# Substitutions in a minibinder against a Bacillota CBS domain-containing protein

The target is a CBS domain-containing protein from Bacillota.

Target sequence: MQAQEFMVSKVKKVKEYDTVRSVIEKFIEFQISGLPVVNDRNEIVAFVSDGDILRYIGKHKDYFVDNFYYAFVVKGDNEEFEEREKRLLDLNVLEIAKRNVIKVSWDEEIEIIAAVLGKKQIKKVPVERNGVLVGIISRGDVIRNSFKSLL

Starting binder: MKLEYRVKWYDAEHYLLVLVRLDGEQWVDIFLLTDEGAKQIYTVPIDPRNTEDEAFQAAEDFLAQ

Computed backbone of the complex, before any changes:
């Protein structure tokens, strides 16, 4: 069974020129946790998750740095939580999205897709054909299509 | 004698890069960040004529090797 036979082909996405505001709006509206980022040719250029959002706005640890020449504290956050949220909303999505995107080919076999999702500890994987976004596959999609005929 | 420094976070907060300028020289100290704190792991010499952005890029390229 190939990816194209069981993938979700109506894929929510954002463009590489979109802001993080657009990403968060889609997360809330569609109750989803990850979005492919595409260019104008619908090619996958990045992937953004709710984890990327949380890493940006969460409290960052201060660090003490020292050596022979200097010793000082580097503050993890220079702004309060609400100000970090406001700044995030206006960023381009590519400033926080992952550029090294784990993805599978449209003709990839379900067994390999299962290995990718299991080994990489990711919830969803975009499906591409010649770099173009054509679908998305979740862990649940693999489970249903691997076991339904055996149950 | 004037010590100047600039700080940049890199690779999802795995590193702190400290650009140091002292007496016409410059370099980037690289600190690995862990739950136990910051530990200096490298120092990258930087051409004195490089801009701040070029200096940080050189250190990031060094880490990407």
């Amino acid at each position: 069974m190939q990816a194209q036979e069981f993938m979700v082909s109506k894929v929510k996405k954002v463009k590489e020129y979109d802001t993080v505001r657009s990403v968060i709006e889609k997360f809330i509206e569609f109750q989803i946790s990850g979005l492919p980022v595409v260019n104008d040719r619908n090619e996958i250029v990045a992937f953004v998750s709710d984890g990327d959002i949380l890493r940006y706005i969460g409290k960052h640890k201060d660090y003490f740095v020292d050596n022979f020449y200097y010793a000082f504290v580097v503050k993890g956050d220079n702004e309060e939580f609400e100000e970090r949220e406001k700044r995030l909303l206006d960023l381009n999505v590519l400033e926080i999205a992952k550029r090294n995107v784990i993805k599978v080919s449209w003709d990839e076999e379900i067994e390999i897709i299962a290995a990718v999702l299991g080994k990489k500890q990711i919830k969803k994987v975009p499906v591409e054909r010649n770099g173009v976004l054509v679908g998305i596959i979740s862990r649940g999609d693999v489970i249903r299509n691997s076991f339904k005929s055996l149950l | 004698m004037k010590l100047e420094y600039r700080v940049k976070w890199y690779d999802a907060e795995h590193y702190l890069l400290v650009l140091v300028r002292l007496d016409g020289e410059q370099w980037v100290d690289i600190f690995l960040l862990t739950d136990e704190g910051a530990k200096q792991i490298y120092t990258v010499p930087i051409d004195p004529r490089n801009t701040e952005d070029e200096a940080f890029q050189a250190a990031e390229d060094f880490l990407a090797q």

All structures here are computed, and every verdict on binding is a prediction drawn from a modeled interface, not a measurement.

## The binder's first strand and the loop after it

Round 1 is A12G, which, the way I see it, is a predicted gain for binding over the starting design. Binder Ala12 sits in a loop and has no steady contact with the target. Gly12 uses its backbone to hydrogen bond to target Arg55 and to the backbone of target Ala97. Glycine has no side chain and allows unusual backbone angles, which plausibly lets the loop come closer.

The whole pose also shifts. Binder Met1 now packs against target Tyr69, and binder Leu3 against Tyr70 and Phe72, while binder Val7 leaves Phe72 and Val74, and binder Trp9 leaves Tyr63. The gain may therefore reflect the new seating as well as the loop. The A12G design becomes the reference, the best design so far, on which the next round builds.

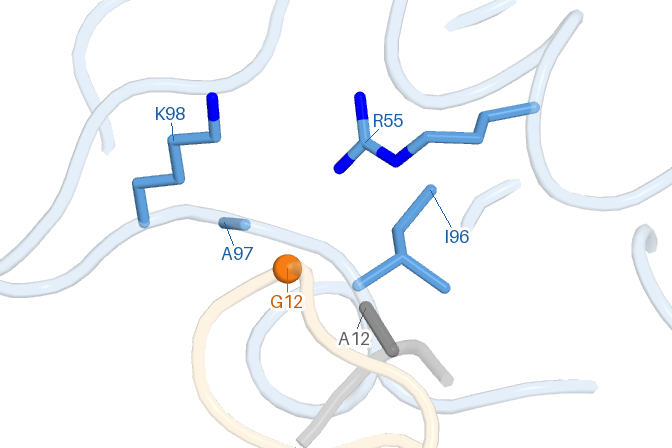
A12G near target Arg55, Ile96, Ala97 and Lys98, with the old binder laid onto the new pose and, as in all close-ups, the old side chain gray, the new one orange and target residues blue. Dashes in these pictures mark polar contacts in a single prediction; some don't hold up in repeat predictions, and the text doesn't count them.

Round 2 puts Y5I on the target: a probable wash for predicted binding. Binder Tyr5, in the first strand, lies against target Phe72 and Val74, whereas Ile5 reaches only Phe72. A branched hydrophobic side chain apparently does enough here to make up for the missing ring. The reference keeps Tyr5.

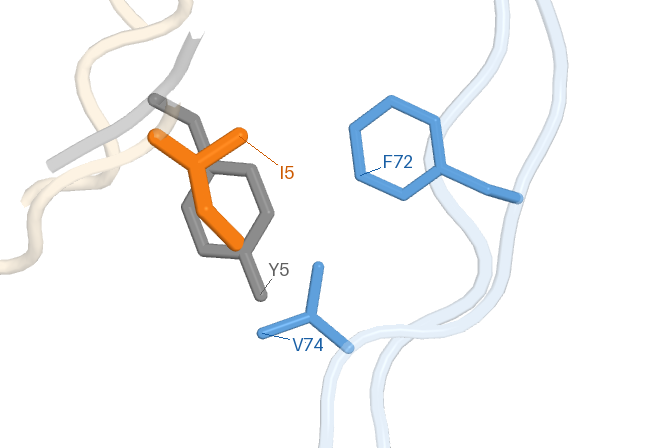
Y5I beside target Phe72 and Val74.

## The loops near target Lys61 and Arg99

With T34V in round 3, the binder is predicted to rank alongside the reference. Binder Thr34, in the loop after the third strand, only grazes target Lys61 and Tyr63, and Val34 just brushes Tyr63. Trading a hydroxyl for a methyl keeps the shape, and the hydroxyl has no evident target partner to lose. Thr34 stays.

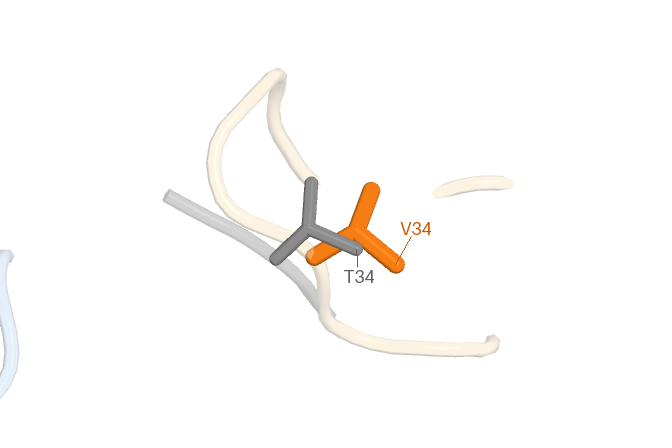
T34V, with no target residue close enough to be drawn.

In round 4, the T34F variant's predicted affinity probably stays level with the reference. Even a large aromatic ring at this position does no more than skim target Tyr63. Neighboring binder Asp35 loses its backbone hydrogen bond to target Lys61 at no apparent cost, which suggests that bond is not essential. The reference is unchanged.

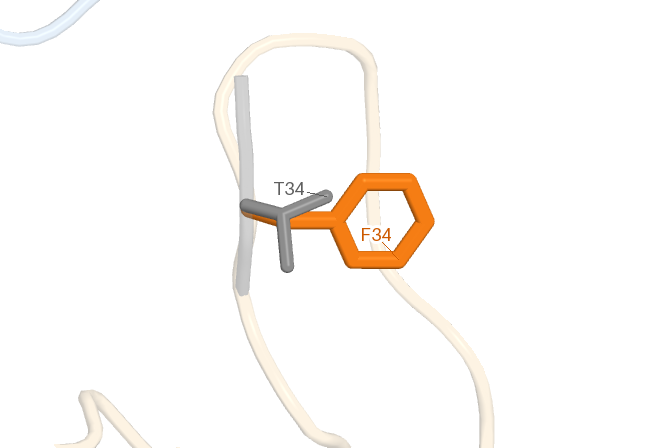
T34F, with no target residue near enough to show.

Round 5, D11L: no change in predicted binding. Binder Asp11, in the loop beside Gly12, hydrogen bonds to the backbone of target Arg99. Leu11 instead packs against target Leu94 and Arg99, and its backbone pairs with those of Leu94 and Glu95. Meanwhile, binder Tyr10 loses its contact with Arg99. My reading is that the gains and losses roughly cancel, and Asp11 is retained.

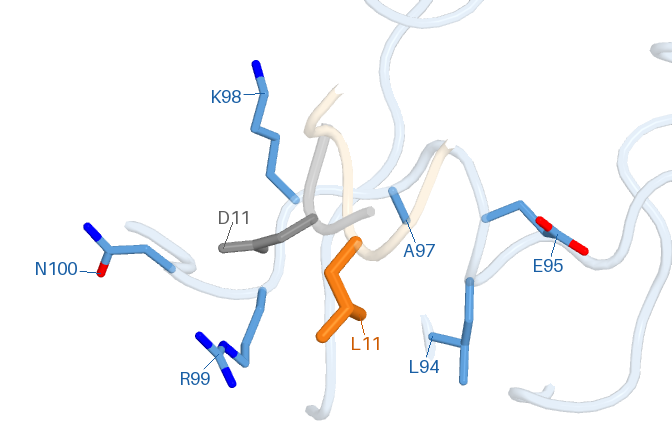
D11L among target Leu94, Glu95, Ala97, Lys98, Arg99 and Asn100.

Round 6 is Y10N, and I read it as a gain for predicted binding. Binder Tyr10, at the end of the first strand, rests against target Arg99. Asn10 gives that up and makes a backbone-to-backbone hydrogen bond with target Glu95.

Because the new bond comes from the main chain, the asparagine amide is not its direct source. More likely, a smaller residue lets this stretch settle against the target's backbone. Y10N joins A12G in the reference.

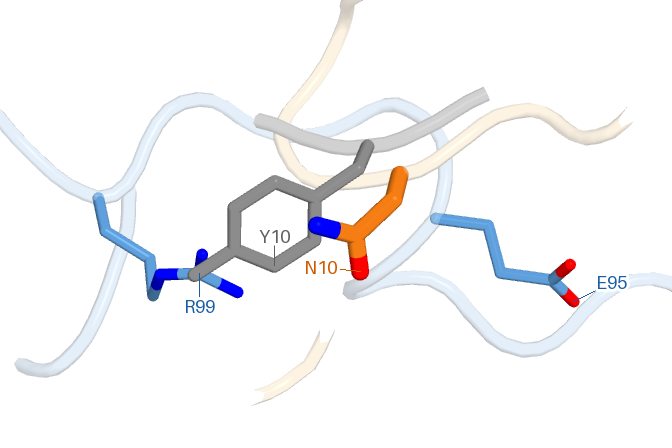
Y10N beside target Glu95 and Arg99.

Round 7 tries T34M on the target: a probable wash in the model. Binder Met34 is long and flexible, yet like threonine it only grazes target Lys61 and Tyr63. Valine, phenylalanine and methionine all give the same verdict, so this position seems to lie too far out for its side chain to matter much. Thr34 remains.

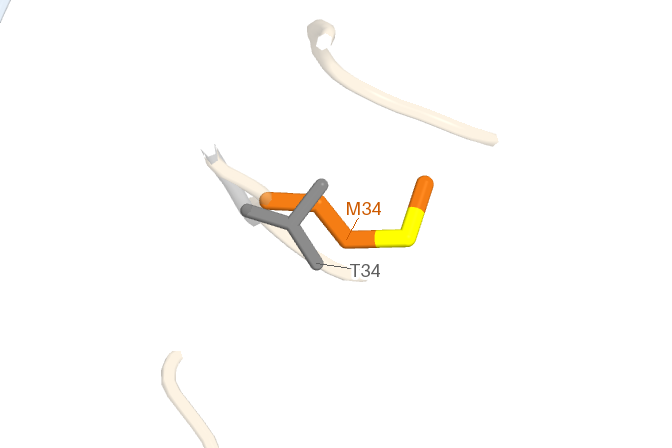
T34M, with no target residue within drawing distance.

With E36D in round 8, the binder likely sits level with the reference in predicted binding. Binder Glu36, in the same loop, has only marginal contact with target Lys61, and so does Asp36. An acid near a lysine may look like a salt bridge in the making, but neither chain length forms a steady one. The reference keeps Glu36.

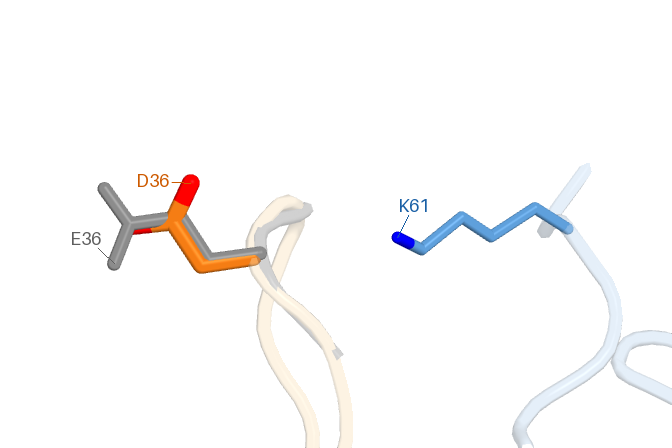
E36D near target Lys61.

## The strands facing target residues 63 to 76

In round 9, the V7H variant's predicted affinity probably rises above the reference. Binder Val7, in the first strand, has had no steady target contact since the pose shifted in round 1. His7 hydrogen bonds to the backbone of target Lys75 and packs against Gly76.

These residues lie in a loop just past a target strand, where backbone groups can be open to a partner. Histidine offers more reach than valine, a polar nitrogen and a flat ring that can lie against a glycine, all of which plausibly suit the spot. The reference now carries A12G, Y10N and V7H.

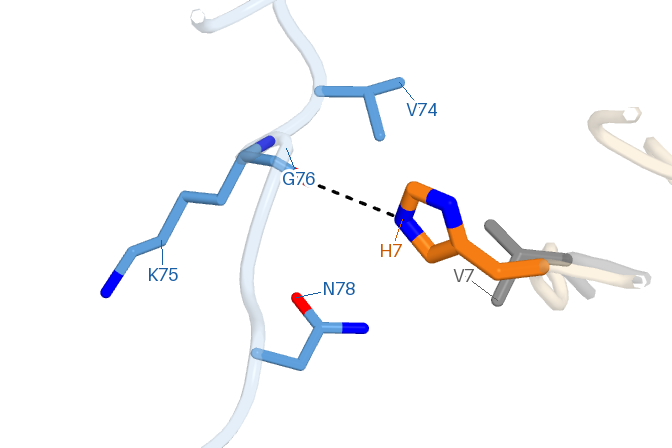
V7H beside target Val74, Lys75, Gly76 and Asn78.

Round 10, L33M: a much worse binder, by prediction. Binder Leu33, in the third strand, packs against target Tyr63, and so does Met33. The visible losses are elsewhere: binder His7 comes off target Gly76, and binder Asp11 loses the salt bridge it now makes with target Arg99.

Leucine's compact, branched shape may seat the sheet in a way that flexible methionine cannot, although the local contact alone does not explain so large a drop. Leu33 stays.

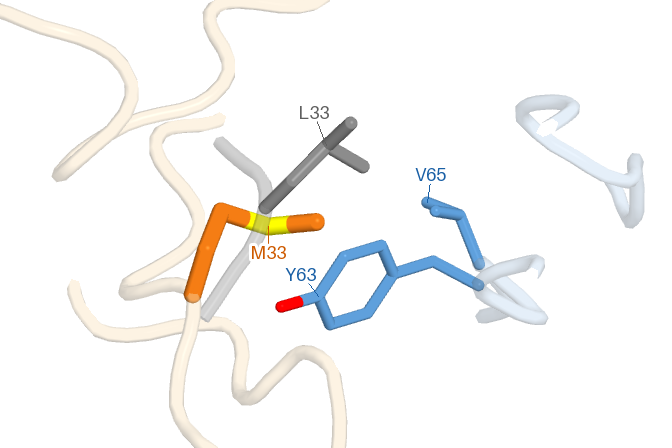
L33M beside target Tyr63 and Val65.

Round 11 is Y5L, which as I see it is a large loss for predicted binding. Binder Tyr5 spans target Phe72 and Val74, while Leu5 keeps Phe72 and contacts Tyr70 in place of Val74. The salt bridge between binder Asp11 and target Arg99 disappears too.

Losing the ring or the Val74 contact cannot be the whole story, since isoleucine loses both in round 2 without a penalty. Isoleucine's beta branching may suit the strand better than leucine does. However, it is tested on an earlier reference, so the comparison is not clean. Tyr5 is kept.

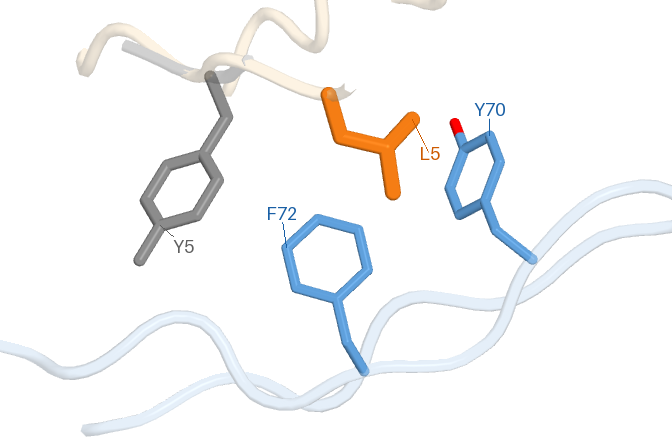
Y5L near target Tyr70 and Phe72, with the old binder laid onto the new pose.

Round 12 puts L33K on the target: a probable impairment of predicted binding, and a severe one. Binder Leu33 lies against target Tyr63, but with Lys33 the model finds no arrangement of the complex it can trust, so there are no new contacts to interpret. A charge could be costly in this hydrophobic spot. Since neutral methionine also fares badly, losing leucine's shape may matter as well. The reference is unchanged.

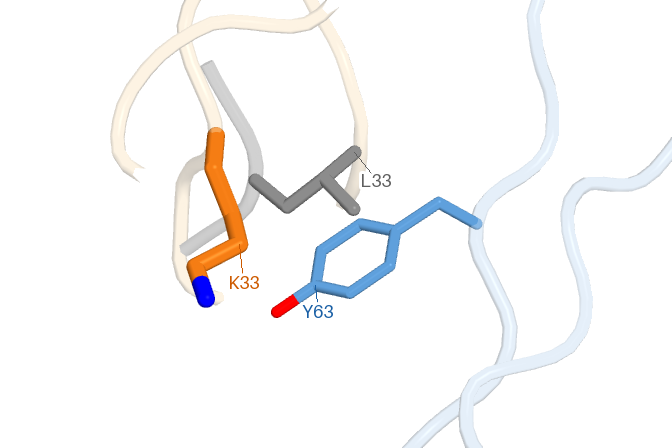
L33K near target Tyr63.

With L16A in round 13, the binder is predicted to rank far below the reference. Binder Leu16, in the second strand, packs against target Val65 and Val74. Ala16 no longer reaches Val65 and makes only slight contact with Val74. Cutting leucine back to a methyl probably leaves a gap in the hydrophobic contact between the two proteins. Leu16 is retained.

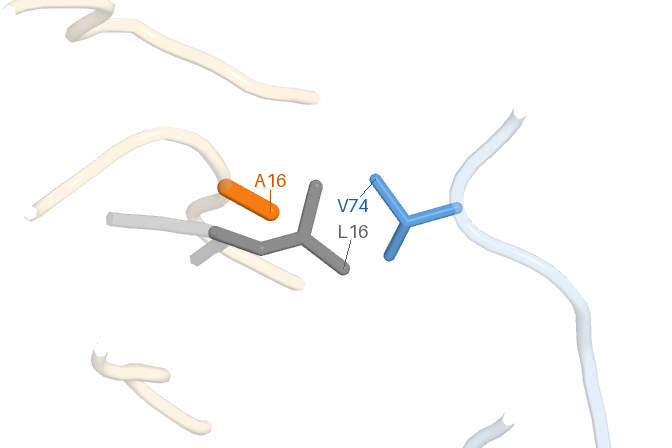
L16A near target Val74, with the old binder laid onto the new pose.

## The binder's aspartates at 11 and 29

In round 14, the D11P variant's predicted affinity probably sinks far below the reference. In the current reference, binder Asp11 pairs its backbone with those of target Leu94 and Glu95. It also packs against target Arg99, hydrogen bonds to that residue's backbone and forms the salt bridge with its side chain.

Pro11 packs against Glu95, Ala97 and Arg99 but keeps none of the polar links. Its neighbors suffer too: binder Asn10 loses its backbone bond to Glu95, and binder Gly12 loses its bonds to Glu95 and Ala97. Proline lacks a backbone NH and restricts the chain, which likely disrupts the whole loop. Leucine's tolerance in round 5, albeit on an earlier reference, points to the backbone more than the lost charge. Asp11 stays.

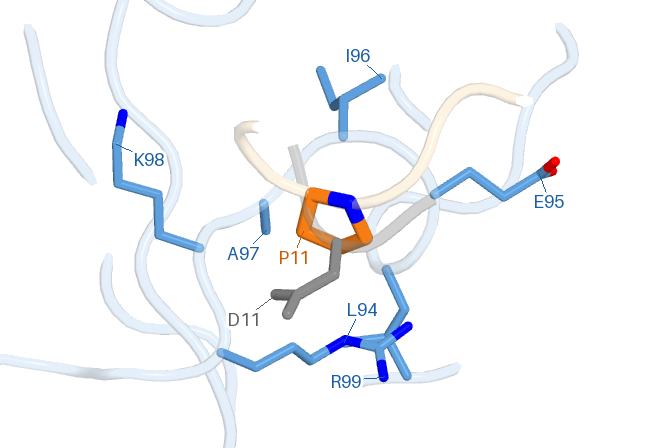
D11P among target Leu94, Glu95, Ile96, Ala97, Lys98 and Arg99.

Round 15, D29Y: a far weaker binder in the model. Binder Asp29, in the third strand, hydrogen bonds to target Asn67 and Tyr70. Tyr29 packs against Tyr70 but makes neither bond. A short carboxylate seems well placed to accept hydrogen bonds here, and added aromatic contact apparently does not replace them. The reference keeps Asp29.

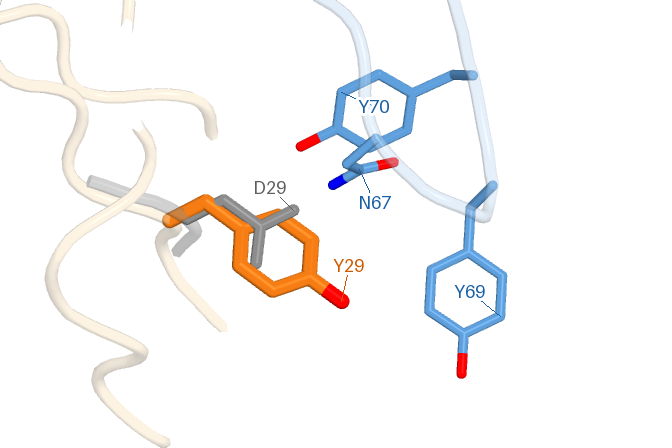
D29Y beside target Asn67, Tyr69 and Tyr70.

Round 16 is D29R, and to my eye it is a large loss for predicted binding. Binder Arg29 only brushes target Asn67 and Tyr69, and the aspartate's hydrogen bonds are gone. Binder Met1 also comes off target Tyr69, and binder Leu16 off target Val65. Arginine is long and donates hydrogen bonds where aspartate accepts them. Taken with the tyrosine result, this suggests the site needs a small acceptor. Asp29 is kept.

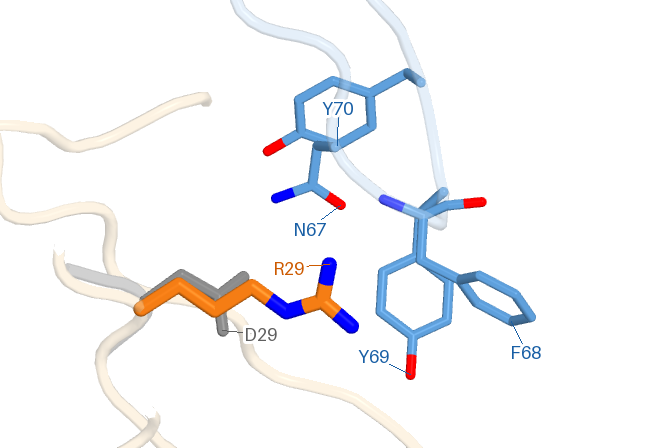
D29R near target Asn67, Phe68, Tyr69 and Tyr70.

## The whole interface

The best design overall carries A12G, Y10N and V7H. It is predicted to bind far better than the starting design, and its modeled interface is confident.

Final binder: MKLEYRHKWNDGEHYLLVLVRLDGEQWVDIFLLTDEGAKQIYTVPIDPRNTEDEAFQAAEDFLAQ

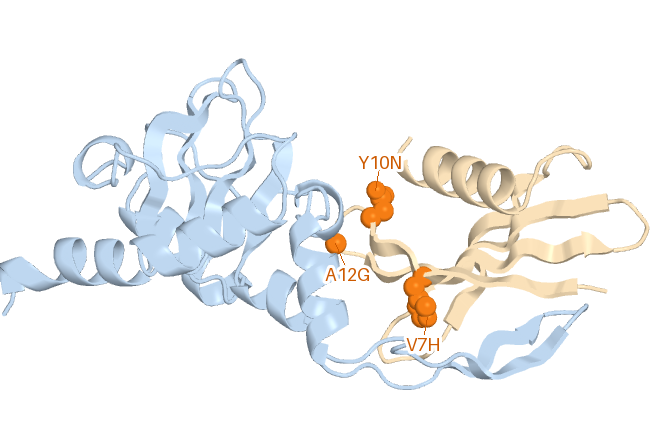
The final complex, with the target pale blue, the binder pale orange and the side chains that differ from the start shown as orange spheres.

So what does this target want? The predictions favor a binder sheet that covers the hydrophobic and aromatic residues from target Tyr63 to Val74. On the binder, that means leucine at 33 against Tyr63, a full-sized hydrophobic residue such as leucine at 16 against Val65 and Val74, and tyrosine at 5 against Phe72 and Val74, though isoleucine there is tolerated in an earlier design. Binder Met1, Leu3, Val18, Val20, Leu22, Trp27 and Phe31 complete this surface, but are not varied here.

Around that patch, the predictions favor well-placed polar groups: aspartate at binder position 29 for target Asn67 and Tyr70, and histidine at 7 for the Lys75 backbone. They also favor a binder segment at 10 to 12 whose backbone can bond to target Leu94, Glu95 and Ala97. Asparagine at 10 and glycine at 12 suit it, with Asp11 adding a salt bridge to Arg99.

The models argue against proline at binder position 11, alanine at 16, leucine at 5, methionine or lysine at 33, and bulky replacements for Asp29. Positions 34 and 36 sit at the fringe, where the substitutions tried make no difference to predicted binding.